# Replacements in an antibody Fv against a bacterial toxin

The starting design is an antibody Fv modelled against strands and loops of the toxin component of a bacterial toxin-antitoxin system.

Starting design: VH: EVQLVESGPALVKPTQTLTLTCSFSGFSLSTKLLVISWIRQPPGKALEWLALIRIFGDVTYITYSSSLKTRLTISKDTSKSQVVLTMTNMDPVDTATYYCARNSNAKGITEPEFDLWGRGTLVTVSS VL: QPVLTQPPSASGTPGQRVTISCSGSSSNIGFHDVSWYQQVPGTAPKLLIYGNNKRASGVPDRFSGSKSATSASLAISGLQSEDEADYYCAAFDHSGGADIVFGGGTKLTVL

Target: MEFEFDSNKSAINKTKHGIDFIEAQKLWTDVNRIEISARTEDEARFLVIAKIADKHWSGVITYRNDKIRIISVRRSRNEEVKIYES

Here is the predicted structure of the unmutated complex.
Amino acid sequence: MEFEFDSNKSAINKTKHGIDFIEAQKLWTDVNRIEISARTEDEARFLVIAKIADKHWSGVITYRNDKIRIISVRRSRNEEVKIYES
Amino acid sequence: EVQLVESGPALVKPTQTLTLTCSFSGFSLSTKLLVISWIRQPPGKALEWLALIRIFGDVTYITYSSSLKTRLTISKDTSKSQVVLTMTNMDPVDTATYYCARNSNAKGITEPEFDLWGRGTLVTVSS
Amino acid sequence: QPVLTQPPSASGTPGQRVTISCSGSSSNIGFHDVSWYQQVPGTAPKLLIYGNNKRASGVPDRFSGSKSATSASLAISGLQSEDEADYYCAAFDHSGGADIVFGGGTKLTVL
């Protein structure tokens, strides 16, 4: 499983949300992670809901060049946590 | 026990719109996640996935087959415990048995695991 | 040009081991889990294997699945006459969007 991302966006994400896209790769170690297709017209995007330790995170990703491209990551909203725990 | 039953017309004329209903029982959408796909099979041919709807309470997520997305609409009717598929501009090549199926793993589209299938409904498209 | 390629037919005699292949690409089997389905003629498909190698409830342990690189394999050991059916692999494919794709199916004949 290989990842790619924009390094500037990763640094901004760390400042804004407390996680960079290197640490966010840990979401894919969660065997209970949920991946939901987002409605788009151009490039398919997915919302990944998973845990790192006791915290729920939601990442927006796409598949590009057979890699997981991480676009953004934030703490999960309450409705996303409910979906994960259901 | 969760059960799925497909219903719809047996015969459709070319250019008409097909509406299929998947009725489910033994399950409450207000408290539990349900993931339903529509899958078809032309006589003597392979299975083809059409669309998926993920339902938790009033929240839904929908994915359509990339090749058929302009012809497909999937929705829910919570009060009737139903999922509805609409397919526009039917053609004789769309003749198939149409199944609804549940994905038992609630992880969504990247892990297909269709553990419960309806019996299917044959739709013939003929002039 | 099916996204997942299976041999159209396979055969064996009772007691033998038969394998059915499913060939894909890096955008499907190479990246995502495979599931397998059995379809007895005139009936709906039945889940056999999910998560590449996990048996569904009620499936005998003579059915097994494996995956290597961009290919998956279903193995049936101790072949029985009731195993005569069509077999389909399935996986998620991200090359053209977000699609679940099935293989073309393999008709297994027990001789």

Numbering is sequential along each chain. In VH, CDR-H2 covers target Ile36, Ile83 and Ser86, while CDR-H3 pairs its backbone with that of target Glu35. In VL, CDR-L1 and CDR-L3 gather around target Phe46, Tyr63 and Asp66. All structures here are predicted, and the binding outcomes are computed from them rather than measured.

## Trial 1: VH Y61G and VH G108L

Against the starting design, VH Y61G with G108L is predicted to make a better binder, and both are carried forward. In CDR-H2, Gly61 gives up tyrosine's contacts with target Ile36 and Ile83. In CDR-H3, Leu108 adds a nonpolar side chain against target Ile34 and Glu35, and VH Ile109 gains a backbone hydrogen bond to Glu35. A closer CDR-H3 fit may explain the gain, but neither replacement is tested alone.

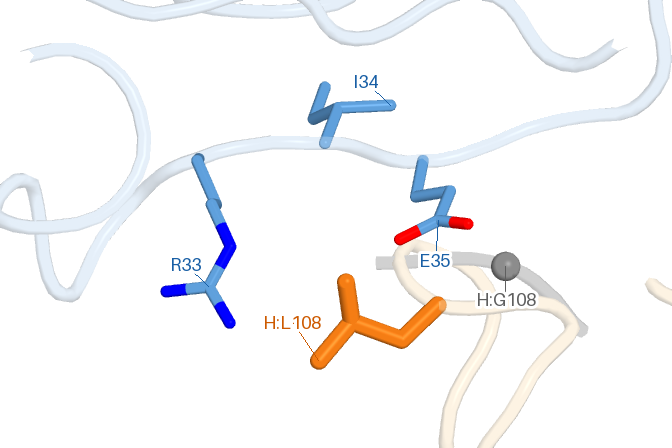
VH G108L beside target Arg33, Ile34 and Glu35, with the old side chain gray, the new one orange and target residues blue. The close-ups each come from a single predicted structure, whose polar contacts are dashed; a bond that most other predictions lack is treated as absent in the text.

## Trial 2: VL G97A

VL G97A is classed as reducing predicted affinity and is dropped. In CDR-L3, Gly97 grazes target Ala44 and Phe46, whereas alanine grazes only Ala44. VH Phe56 also leaves target Ile83. The added methyl group finds no new partner, and the loop may need glycine's flexibility.

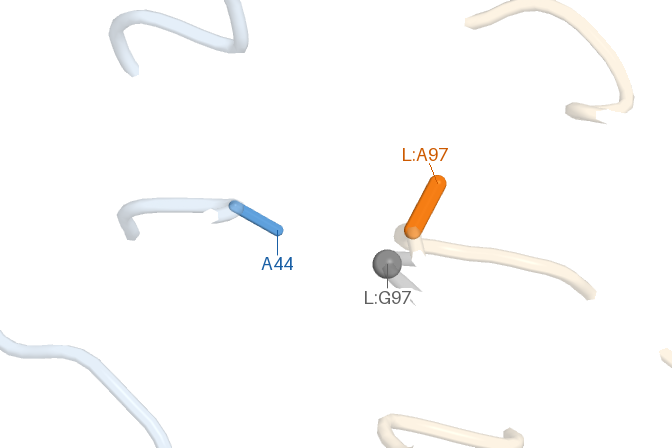
VL G97A beside target Ala44.

## Trial 3: VH L108F

It would seem that VH L108F leaves predicted affinity far lower, so leucine stays. The ring lies against target Arg33 and Glu35 instead of Ile34 and Glu35, and VH Ile109 loses its packing against Glu35. These modest shifts hardly explain so large a drop, though a rigid ring may fit poorly beside the strand.

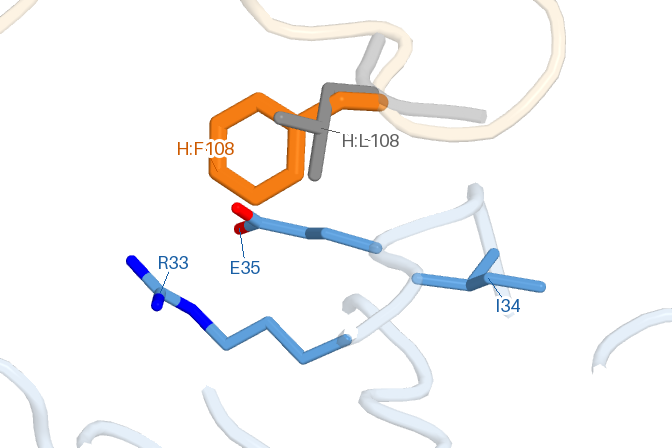
VH L108F with target Arg33, Ile34 and Glu35.

## Trial 4: VL F31L

If we introduce VL F31L, we expect looser binding, so it is set aside. In CDR-L1, Phe31 spans target Tyr63, Asp66 and Ile68, and the smaller leucine misses Ile68. VL Ser26 and His94 lose their hydrogen bonds to target Asp66, although His94 finds the backbone of target Asn65. Leucine may match this surface less well than the flat ring does.

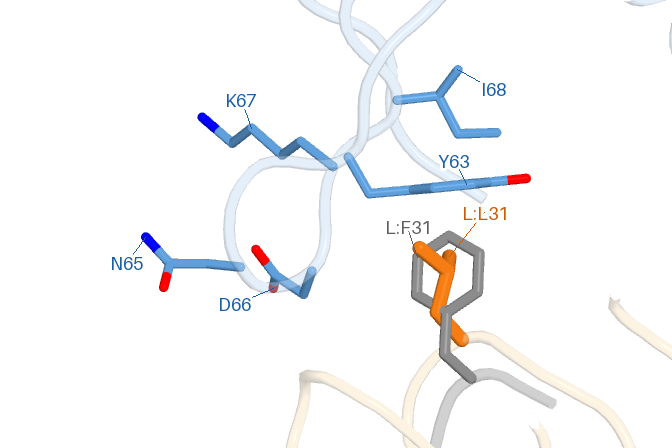
VL F31L near target Tyr63, Asp66 and Ile68.

## Trial 5: VH L33D and VL S27F

Computationally, VH L33D with VL S27F compares very unfavorably with the best design so far, and neither is kept. In CDR-H1, Asp33 loses leucine's faint contact with target Ser86. In CDR-L1, Phe27 rests on target Asn65, where serine only brushed Asp66. VH Phe56 leaves target Lys82, Ile83 and Ser86, perhaps outweighing new packing by VH Val59. The blame cannot be divided between the replacements.

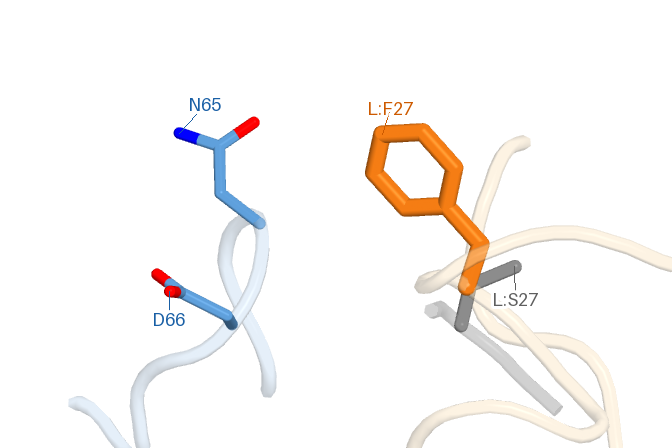
VL S27F beside target Asn65 and Asp66.

## Trial 6: VH T110D

With VH T110D, the binder is predicted to rank far below the best design so far, which stands. In CDR-H3, Thr110 lightly touches target Glu35 and Tyr63. The variant cannot be placed reliably on the target, so there are no new contacts to read. Repulsion between aspartate and Glu35 is a plausible cause.

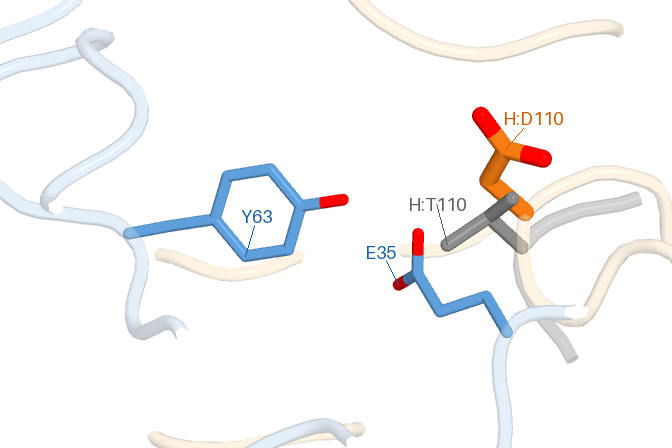
VH T110D with target Glu35 and Tyr63.

## Trial 7: VH F56I and VH L108W

Against the best design so far, VH F56I with L108W is predicted to make a far poorer binder, and both are discarded. Beforehand, Phe56 in CDR-H2 covers target Lys82, Ile83 and Ser86, and Leu108 meets target Ile34 and Glu35. Afterwards, no trustworthy complex emerges. Tryptophan may be too bulky, as L108F suggests, but losing the Phe56 ring could also matter.

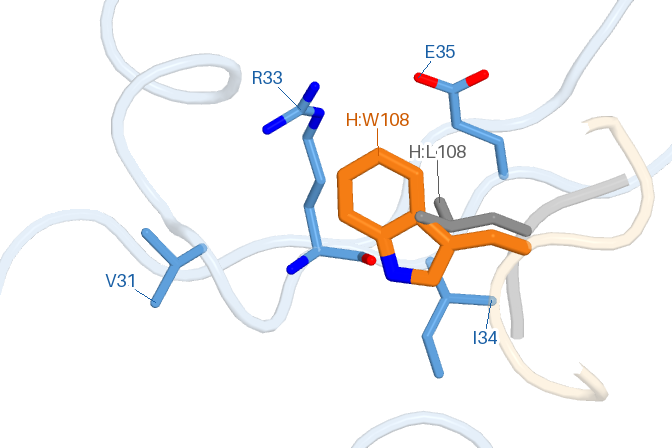
VH L108W near target Val31, Arg33, Ile34 and Glu35.

## Trial 8: VH L33F

The prediction classes VH L33F as affinity-reducing, so Leu33 remains. The larger side chain makes fuller contact with target Ser86, but VH Phe56 loses target Lys82 and Ile83, as it does in the variant containing L33D. Disturbing Phe56 may cost more than is gained, even with VH Thr60 reaching Ile83 and VH Lys107 hydrogen-bonding to target Asn32.

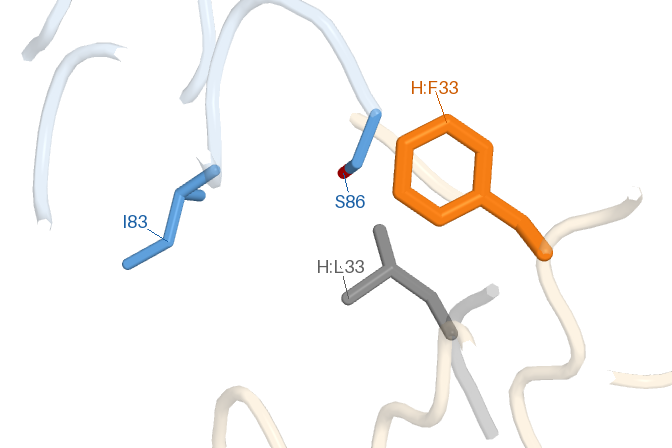
VH L33F beside target Ile83 and Ser86.

## Trial 9: VL F31I

VL F31I would seem to leave predicted affinity about where it was, and is not adopted. Isoleucine keeps target Tyr63 and Asp66 and exchanges Ile68 for Lys67. The same hydrogen bonds to Asp66 disappear as with leucine, so neither their loss nor that of Ile68 alone explains F31L. Packing against Lys67 may compensate here.

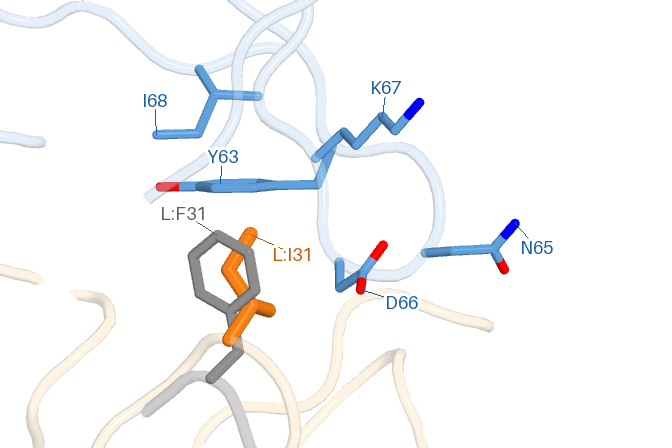
VL F31I with target Tyr63, Asp66, Lys67 and Ile68.

## Trial 10: VH R54Q

If we introduce VH R54Q, we see much tighter modelled binding, and this becomes the best design so far. In CDR-H2, Arg54 simply leans on target Ile36. Glutamine keeps that contact and hydrogen-bonds to the backbone of target Glu35 and Ser37. Its amide can both donate and accept, which probably suits an exposed strand edge.

VH Phe56 and Val59 also close onto target Ile36, and Val59 reaches target Ile83. In exchange, Phe56 leaves target Lys82 and Ser86, and VH Ile109 gives up its backbone bond to Glu35.

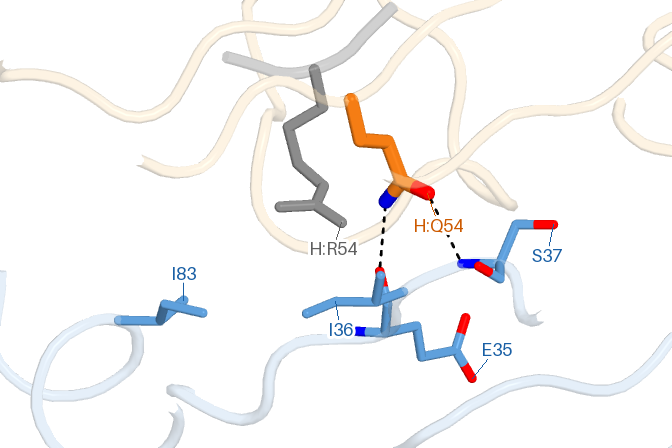
VH R54Q with target Glu35, Ile36, Ser37 and Ile83.

## Trial 11: VL H94Y

With VL H94Y, the binder is expected to rank alongside the best design so far, and histidine is retained. Both residues, in CDR-L3, touch target Tyr63 and hydrogen-bond to Asp66. Tyrosine adds contact with target Arg64 and a bond to the Asp66 backbone, while VH Leu108 loses target Arg33. The additions bring no evident net benefit.

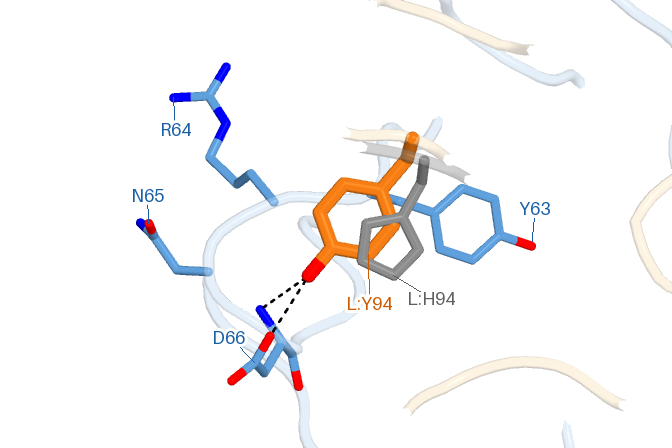
VL H94Y near target Tyr63, Arg64 and Asp66.

## Trial 12: VH I109D

Computationally, VH I109D binds far less favorably than the best design so far, and is rejected. Ile109 of CDR-H3 now sits against target Phe46. Aspartate abandons that ring for target Ile36 and hydrogen bonds with Glu35 and Ser37. Meanwhile VH Gln54 loses its bond to Glu35, and VH Phe56 and Val59 leave Ile36. The new bonds probably cannot repay the lost packing and the cost of stripping water from a charge.

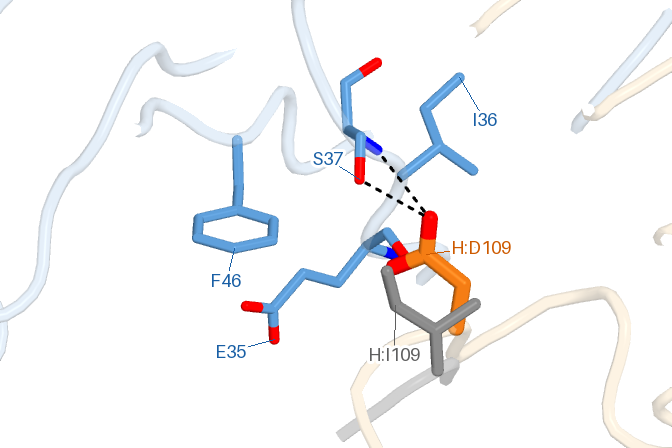
VH I109D with target Glu35, Ile36, Ser37 and Phe46.

## Trial 13: VL F31K

VL F31K is predicted to give a poorer binder than the best design so far, so Phe31 stays. Lysine trades the ring's packing against target Tyr63, Asp66 and Lys67 for a hydrogen bond to the Asp66 backbone. VL His32 also loses Tyr63. Taken with leucine and isoleucine, this suggests the site needs nonpolar bulk of a suitable shape.

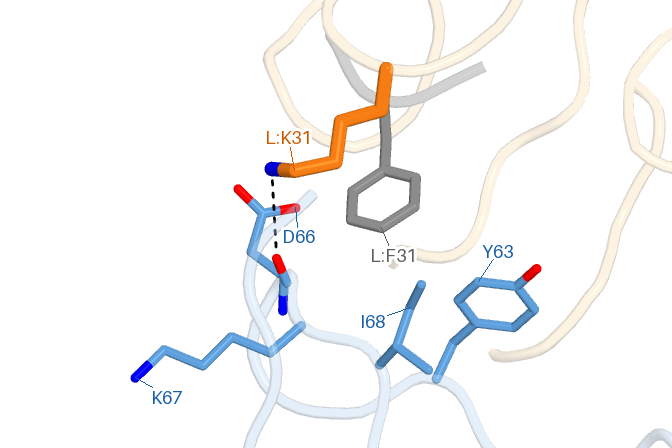
VL F31K beside target Tyr63, Asp66 and Lys67.

## Trial 14: VH T110Y and VL F92M

VH T110Y with VL F92M is classed as lowering computed affinity, and neither goes forward. Thr110 by now hydrogen-bonds to target Glu35 and rests on Tyr63, whereas tyrosine reaches target Ile36, Ser37 and Phe46. In CDR-L3, Met92 keeps target Phe46 and adds Tyr63. Again VH Gln54 loses Glu35 and VH Phe56 and Val59 leave Ile36. That disruption may explain the decline, though neither replacement is isolated.

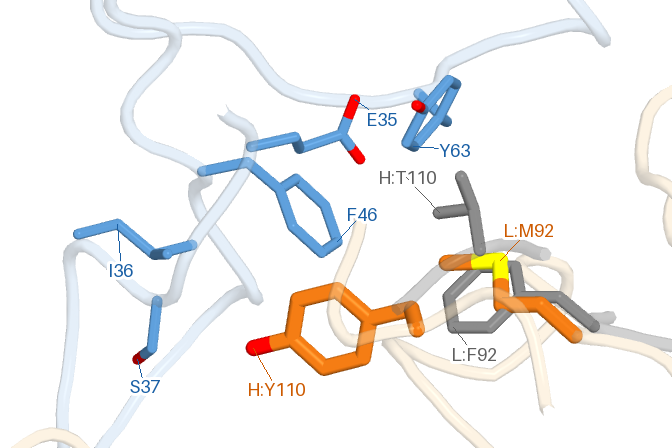
VH T110Y and VL F92M with target Glu35, Ile36, Ser37, Phe46 and Tyr63.

## Trial 15: VH K107R

It would seem that VH K107R leaves predicted affinity higher, and it is kept. This CDR-H3 residue retains its contact with target Ile34 and its backbone pairing with Glu35. Arginine adds hydrogen bonds to the backbone of target Asn32 and Tyr84, and VH Leu33 settles on target Ser86. The charge is unchanged, so the benefit probably comes from the broad guanidinium group bridging two target segments.

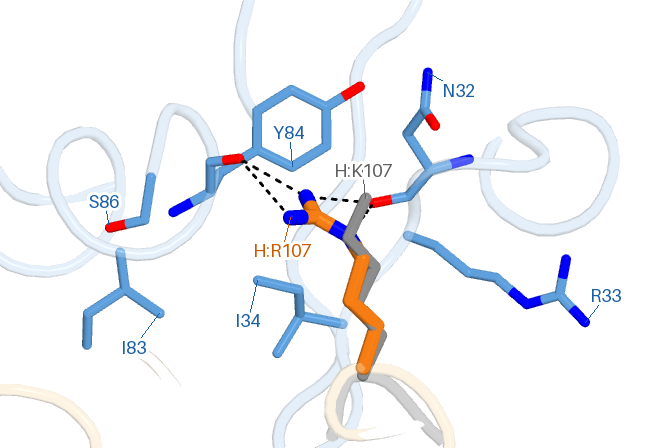
VH K107R near target Asn32, Ile34 and Tyr84.

## The final design

The best design overall carries VH R54Q, Y61G, K107R and G108L, with VL unchanged. It is predicted to bind far better than the start, and its interface is modelled with confidence.

Final design: VH: EVQLVESGPALVKPTQTLTLTCSFSGFSLSTKLLVISWIRQPPGKALEWLALIQIFGDVTGITYSSSLKTRLTISKDTSKSQVVLTMTNMDPVDTATYYCARNSNARLITEPEFDLWGRGTLVTVSS VL: QPVLTQPPSASGTPGQRVTISCSGSSSNIGFHDVSWYQQVPGTAPKLLIYGNNKRASGVPDRFSGSKSATSASLAISGLQSEDEADYYCAAFDHSGGADIVFGGGTKLTVL

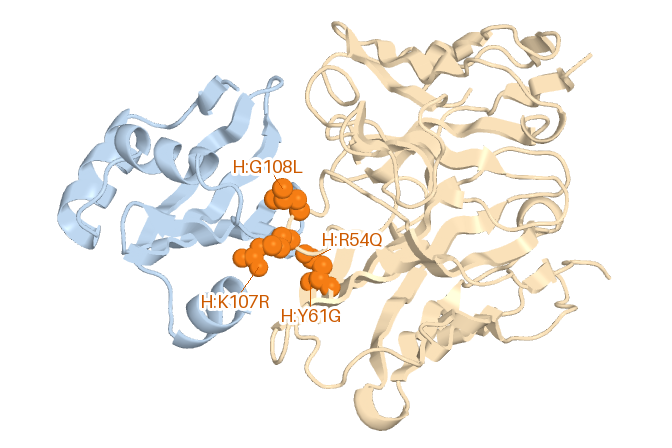
The whole final complex, with the target pale blue, the binder pale orange and side chains that differ from the start as orange spheres.

## What this target wants from a binder

The predictions favor hydrogen bonds to exposed target backbone, supported by nonpolar packing. Glutamine at VH 54 engages target Glu35 and Ser37, and arginine at VH 107 links target Asn32 and Tyr84. Around them, VH Phe56 and Val59 cover target Ile36 and Ile83, while VH Ile109 and VL Phe92 cover target Phe46. Beside target Glu35, leucine is favored at VH 108 and the small, neutral threonine at VH 110.

Near target Tyr63 and Asp66, the predictions accept phenylalanine or isoleucine at VL 31 and histidine or tyrosine at VL 94.

They disfavor aspartate at VH 109 or 110, aromatic bulk at VH 33 or 108, leucine or lysine at VL 31, and alanine at VL 97. Extra contacts are not expected to help when they displace the CDR-H2 packing on target Ile36 and Ile83.